The target is the transcription regulator PadR N-terminal domain-containing protein from Amycolatopsis.

Target sequence: MEISQLLKGVLDLAVLAVLRGEDGYGYDVLRRLRIAGLQEVGDASVYGTLRRLYKAGLLTSYVVPSEEGPHRKYYSLNEPGRQRLEESGQTWRTFATTMNSLLGEAA

Starting nanobody, numbered sequentially along the chain: ELQLVESGGGLVQAGGSLTVSCAASGRTFSTYIMAWSRQAPGKERELVAGITRRGIPFFADTVKGRFTISRDNAKNTLYLQMNSLKPEDTAMYYCAAGKDPRYGGSKSAGYWGQGTQVTVSG

Backbone model:
Amino acid sequence: MEISQLLKGVLDLAVLAVLRGEDGYGYDVLRRLRIAGLQEVGDASVYGTLRRLYKAGLLTSYVVPSEEGPHRKYYSLNEPGRQRLEESGQTWRTFATTMNSLLGEAA
Amino acid sequence: ELQLVESGGGLVQAGGSLTVSCAASGRTFSTYIMAWSRQAPGKERELVAGITRRGIPFFADTVKGRFTISRDNAKNTLYLQMNSLKPEDTAMYYCAAGKDPRYGGSKSAGYWGQGTQVTVSG
């Protein structure tokens, strides 16, 4: 099973988790995901996920003009998004514990 | 070091207007991106509005069209004009300064004021 297939199921959670730490624009979120170890994540997937979460009411945004270049759209986790992260995080932790048990690995 | 002191908060009726200001002292005010953030009880601090070194404003979606922001580099003062206020605008409002525009959390700003309370009733 390729890492990219695993990412399809968890990318929303990963993006929400990154934004809990600090607001971010698309490339910045992508960079933080890759530094965290998700090297296979593509920019189109991250930008699409940010847009989808924003449309779903889980993020707010603001556009910062650049001094010399294009402006950047920052996304910020709002209260509904924080609640979704907490709920999805608990679901993930339960799932991961079950899978580790099935694979015969200690925690 | 930069020291920031907010003022102008108070109680206002829904639909009303209020201006808060932030006086800066210490280092050169003009070298910072300035912002207002707010925190309601039980919630995380969130960006309200910011203004670049060159005076270009940016706003959170929730206040766009209702709030304006300006800076006076000669007086080392930042202003937030709040119009069409709603009860959900009730919060402690913080002045922030830094080199990065991300003031939704404390990690992005280098300097914060003590805050001024804005309460919108009705």

All structures and binding effects described here are predicted by computation, and none has been measured in a laboratory.

What does T52N, in the binder's CDR2, do to the starting design?

Result: Predicted affinity is essentially unchanged. T52 only grazes the target's P65, and the asparagine makes similarly faint contact with the target's P65 and E67. Neither small polar side chain seems to contribute much, and the starting design remains the parent, the best design so far.

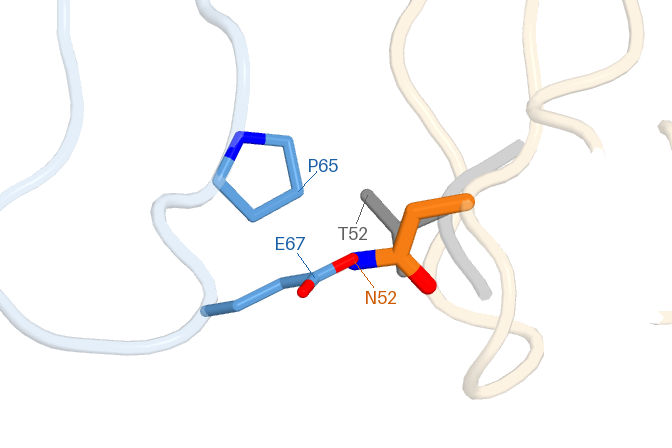
T52N beside target P65 and E67, with the old side chain in gray, the new one in orange and target residues in blue. In every panel, a dashed line is a polar contact in that particular model; a bond that most other predictions lack is treated as absent in the text.

How does the CDR3 charge reversal K107D compare with the parent?

Result: The mutation is computed to be neutral. The lysine only brushes the target's G21, whereas D107 rests against it and forms a backbone-to-backbone hydrogen bond. Elsewhere, the binder's T52 and R53 gain packing, but its D61 and R102 lose hydrogen bonds and R102 nears the target's like-charged R31. These changes may cancel out, and K107 stays.

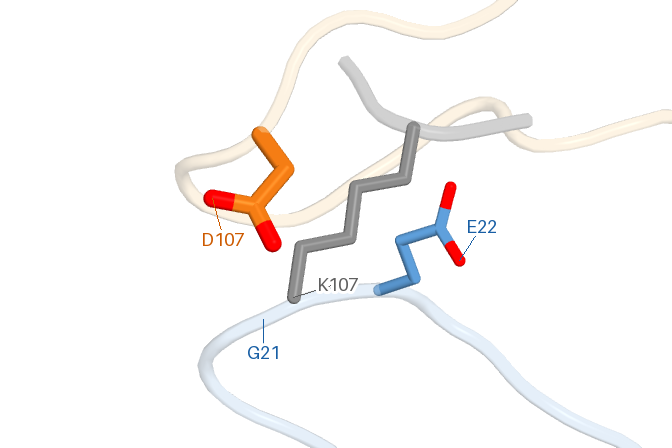
K107D near target G21 and E22, with the old binder laid onto the new pose.

What happens when F58Y adds a hydroxyl to an aromatic ring in CDR2?

Result: The mutation is predicted to strengthen binding. Both rings lie against the target's Y62, V64 and P65, a largely hydrophobic patch, and the binder's K43 gains contact with the target's E79. With the ring's partners unchanged, the contacts do not show why the hydroxyl helps. This mutant becomes the parent.

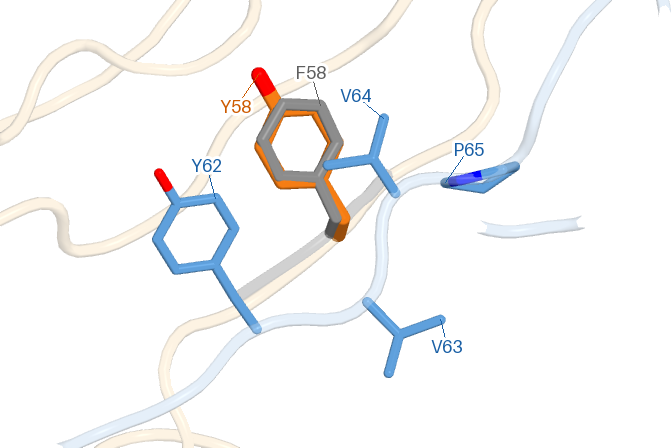
F58Y with target Y62, V63, V64 and P65.

How does the binder respond to P101V in CDR3?

Result: Predicted affinity falls. P101 nestles against the target's V64 and Y74, but the mutant cannot be placed reliably on the target, so its contacts are unknown. Valine is also nonpolar, which suggests that proline's compact ring or its restraint on the backbone matters. The parent keeps P101.

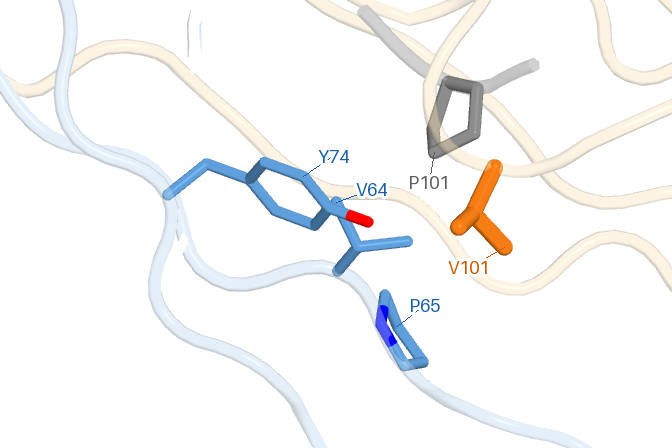
P101V with target V64, P65 and Y74.

What follows when G104Y puts a large ring into CDR3?

Result: The modelled interaction gets weaker. G104 lightly touches the target's D23, while the tyrosine finds no lasting partner. Among other shifts, the binder's T52 gains packing against target P65, but its D61 and P101 lose their packing against target S61 and Y74, respectively. The ring may unsettle the surrounding interface, and the mutation is dropped.

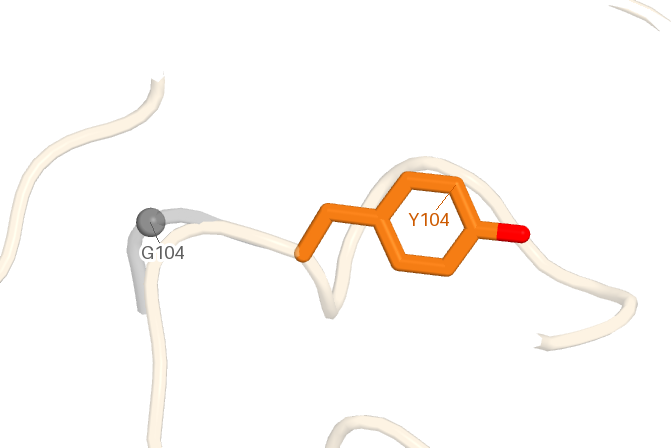
G104Y, with the old binder laid onto the new pose and no target residue near enough to draw.

What is the effect of P101I in CDR3?

Result: This mutation is expected to reduce affinity sharply. Proline's fit against the target's V64 and Y74 gives way to a complex with no dependable arrangement. Isoleucine and valine both branch close to the backbone and lack proline's ring, so either could distort the loop, with the larger isoleucine perhaps harder to accommodate. P101 is retained.

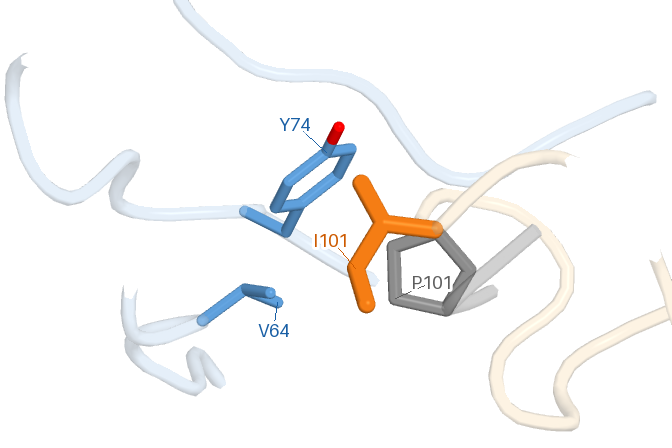
P101I with target V64 and Y74.

Does K107R, an exchange of positive side chains in CDR3, make a difference?

Result: Predicted affinity holds steady. Lysine and arginine both skim the target's G21 and E22 without forming a salt bridge. The binder's neighboring S106 gains a hydrogen bond to the backbone of target R20, with no evident benefit, so the parent is unchanged.

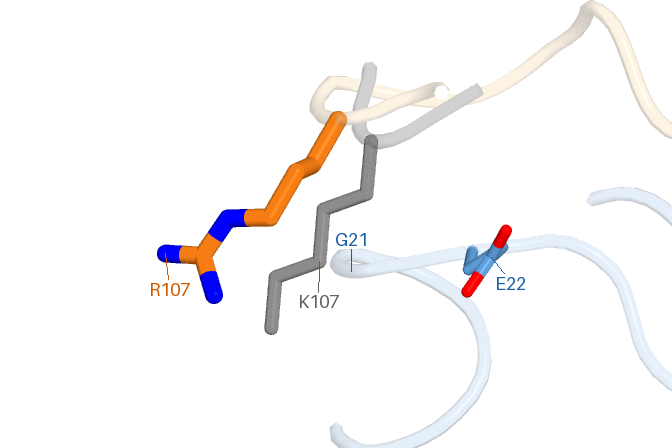
K107R with target G21 and E22.

What happens when I56G removes a side chain from CDR2?

Result: Predicted affinity rises. I56 sits against the target's P65, which the glycine hardly reaches, so the contacts do not explain the gain. One possibility is that the branched isoleucine restricts the loop in a way that costs more than its packing returns. I56G joins F58Y in the parent.

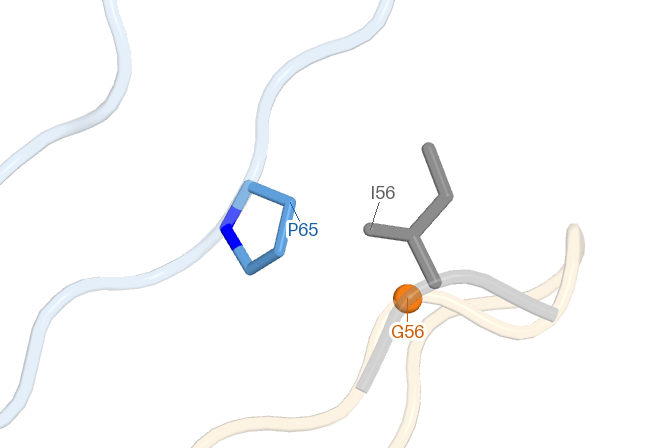
I56G with target P65.

How does G104K, which adds a positive charge to CDR3, fare?

Result: The modelled interaction is about as strong as before. Glycine's faint contact with target D23 is replaced by a lysine close to the target's like-charged R82, and the binder's K107 loses its packing against target G21. A flexible lysine may be easier to accommodate here than the rigid tyrosine ring, but it offers no advantage and G104 stays.

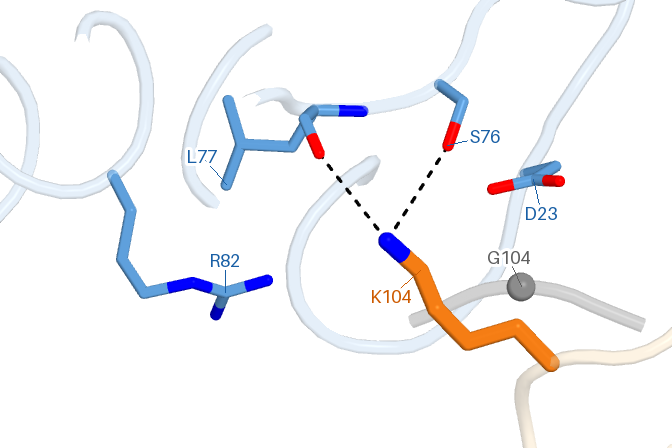
G104K with target D23, S76, L77 and R82.

What does Y58G, in CDR2, do to the parent?

Result: It is computed to be highly unfavorable. Y58 covers the target's Y62, V64 and P65, and without it no trustworthy binding arrangement emerges. Since phenylalanine and tyrosine both occupy this patch, an aromatic ring here probably anchors the binder by burying nonpolar surface. Y58 is kept.

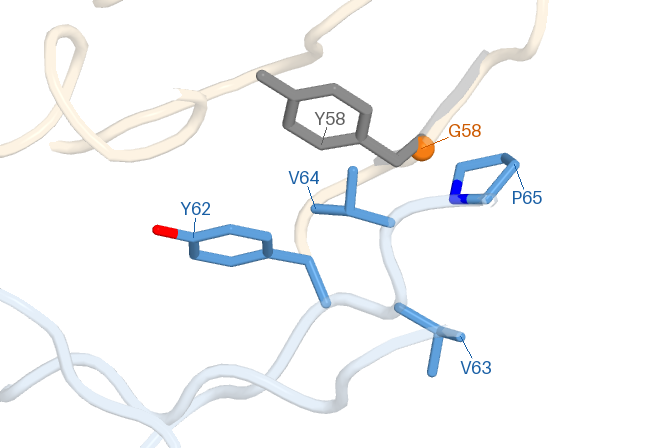
Y58G near target Y62, V63, V64 and P65, with the mutant laid onto the earlier design's pose.

What comes of Y103L, which trades an aromatic side chain for an aliphatic one in CDR3?

Result: The mutation is expected to enhance affinity. Neither residue makes persistent contact with the target, and the binder's K107 loses its packing against target G21, so the contacts offer no explanation. An indirect effect on the loop that presents the binder's P101 and R102 is plausible. The parent now carries F58Y, I56G and Y103L.

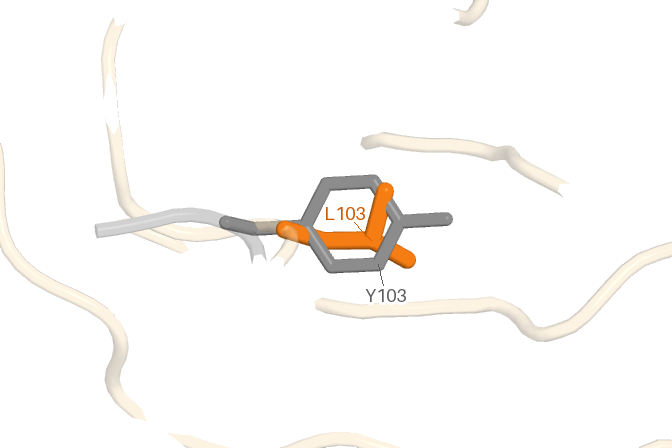
Y103L, with no target residue close enough to be drawn.

How does the CDR3 mutant R102Y compare with this parent?

Result: Predicted affinity falls steeply. R102 lies against the target's E22, D23 and Y74, forms salt bridges with its E22 and D28, and hydrogen bonds to the D23 backbone, despite the target's positive R32 nearby. Tyrosine preserves the packing and hydrogen bonds to E22, but loses the salt bridges and the backbone bond. The binder's K43 also parts from target E79. Packing alone apparently cannot replace a positive charge in this acidic patch, and R102 stays.

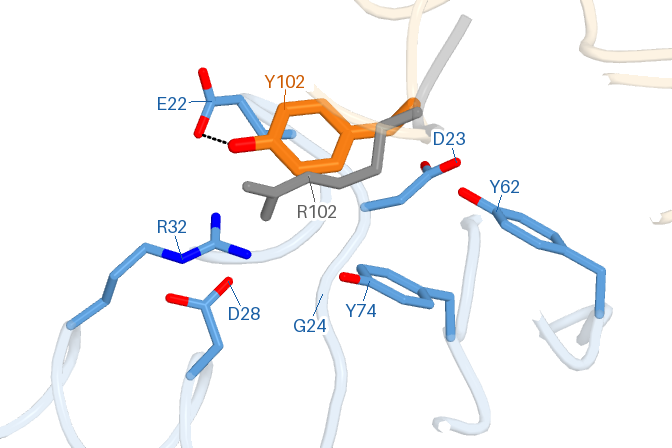
R102Y with target residues including E22, D23, D28, R32 and Y74.

And what about R102V, which puts a small hydrophobic residue at the same position?

Result: The modelled interaction gets much weaker. Valine keeps none of arginine's salt bridges, packing or hydrogen bonding, and the binder's D61 loses its hydrogen bond to the backbone of target S61. A short, uncharged side chain presumably can neither reach nor complement the target's E22 and D28. The mutant is set aside.

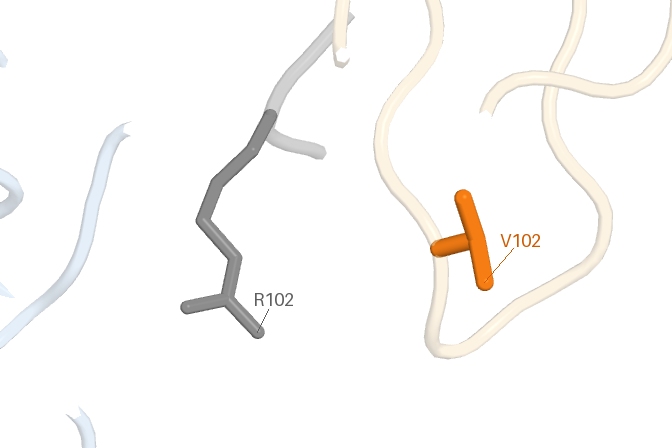
R102V, with the old binder laid onto the new pose and no target residue within drawing range.

What is the consequence of P57A in CDR2?

Result: Binding is predicted to stay much the same. Proline and alanine each make only glancing contact with the target's V63 and P65. Unlike the binder's P101, this proline seems dispensable for both packing and loop shape, though the parent keeps it.

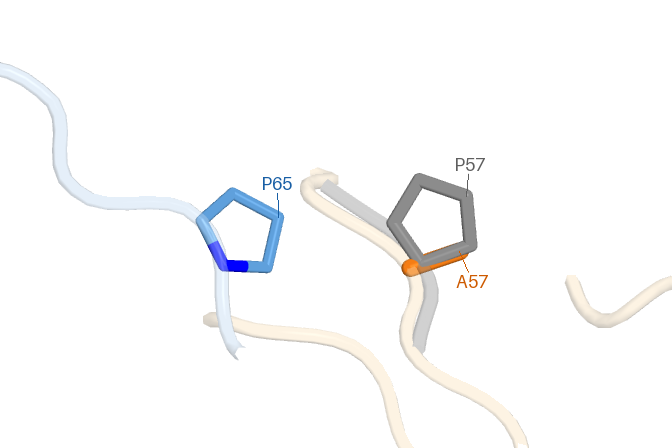
P57A with target P65.

What happens when G56Q places a long polar side chain in CDR2?

Result: There is no clear change in predicted affinity. Glutamine settles against the target's P65, which glycine only brushes. Isoleucine makes that contact too, so its poorer showing more likely reflects its branching or hydrophobic character than the mere presence of a side chain. G56 remains in the parent.

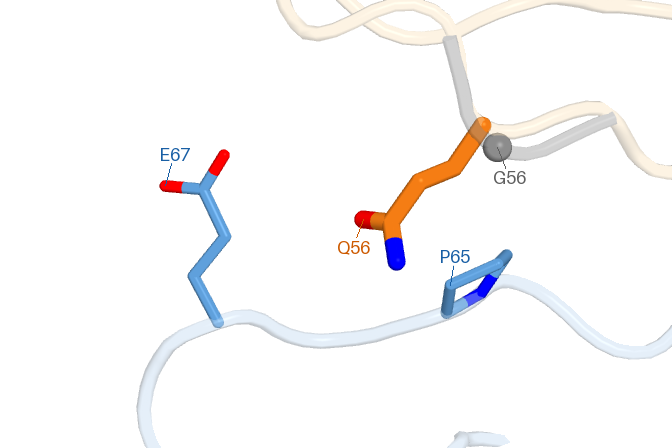
G56Q with target P65 and E67.

How does K107R behave in CDR3 now that the parent also carries I56G and Y103L?

Result: It is again computed to be neutral. A faint contact with the target's G21 is exchanged for an equally faint one with its E22. Being near an acidic residue apparently counts for little without a salt bridge, and the mutation is not carried forward.

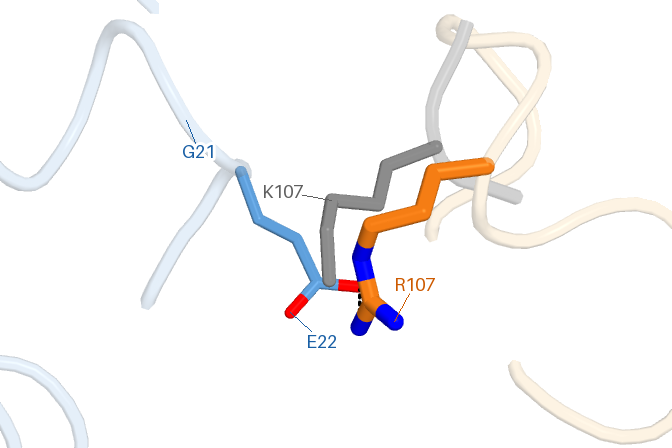
K107R in the updated parent, with target G21 and E22.

What does K107T, which shortens this CDR3 side chain and removes its charge, do?

Result: Expected affinity stays level. Lysine's marginal contact with target G21 disappears, and threonine has no consistent partner. With positive, negative and neutral residues all faring alike, this side chain appears peripheral to the interface. The parent keeps K107.

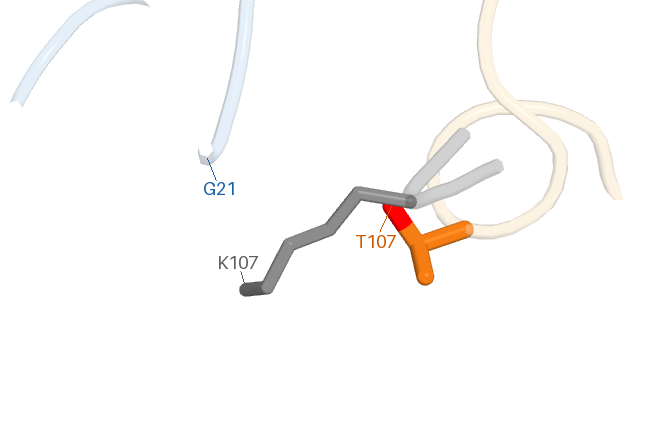
K107T with target G21.

The best design overall carries F58Y, I56G and Y103L. It is predicted to bind much more strongly than the starting nanobody, and its interface is modelled with moderate confidence.

Final sequence: ELQLVESGGGLVQAGGSLTVSCAASGRTFSTYIMAWSRQAPGKERELVAGITRRGGPYFADTVKGRFTISRDNAKNTLYLQMNSLKPEDTAMYYCAAGKDPRLGGSKSAGYWGQGTQVTVSG

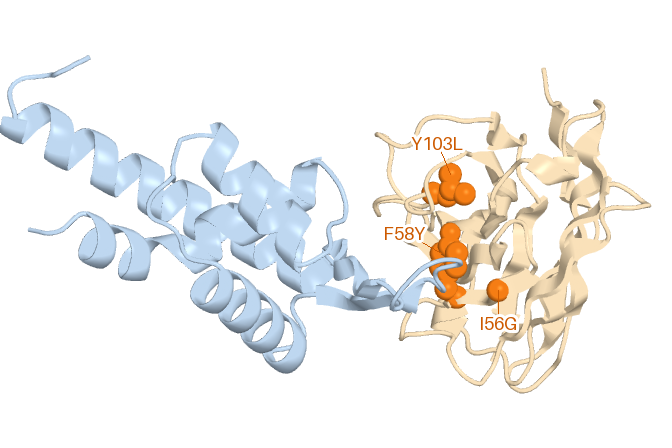
The whole final complex, with the target in pale blue, the binder in pale orange and the side chains that differ from the start as orange spheres.

Against this target, the predictions favor a binder that engages both a nonpolar patch and an acidic one. Binder position 58 needs an aromatic ring, preferably tyrosine, over the target's Y62, V64 and P65. Position 101 favors proline against the target's V64 and Y74, and position 102 favors arginine, whose reach and charge suit the target's E22 and D28.

Other binder residues support the modelled interface, although no mutant tests them. In the framework, D61 hydrogen bonds to target Y54 and the S61 backbone, L47 meets target Y62, and K43 and E44 lie against target E79 and R82. In CDR2, R54 forms a salt bridge with target E67.

Around this core, the predictions prefer glycine or glutamine to isoleucine at binder position 56, and leucine to tyrosine at 103, while the mutations tried at 52, 57 and 107 matter little. They argue against removing the ring at 58, putting branched side chains at 101, giving up the arginine at 102 or introducing a bulky tyrosine at 104.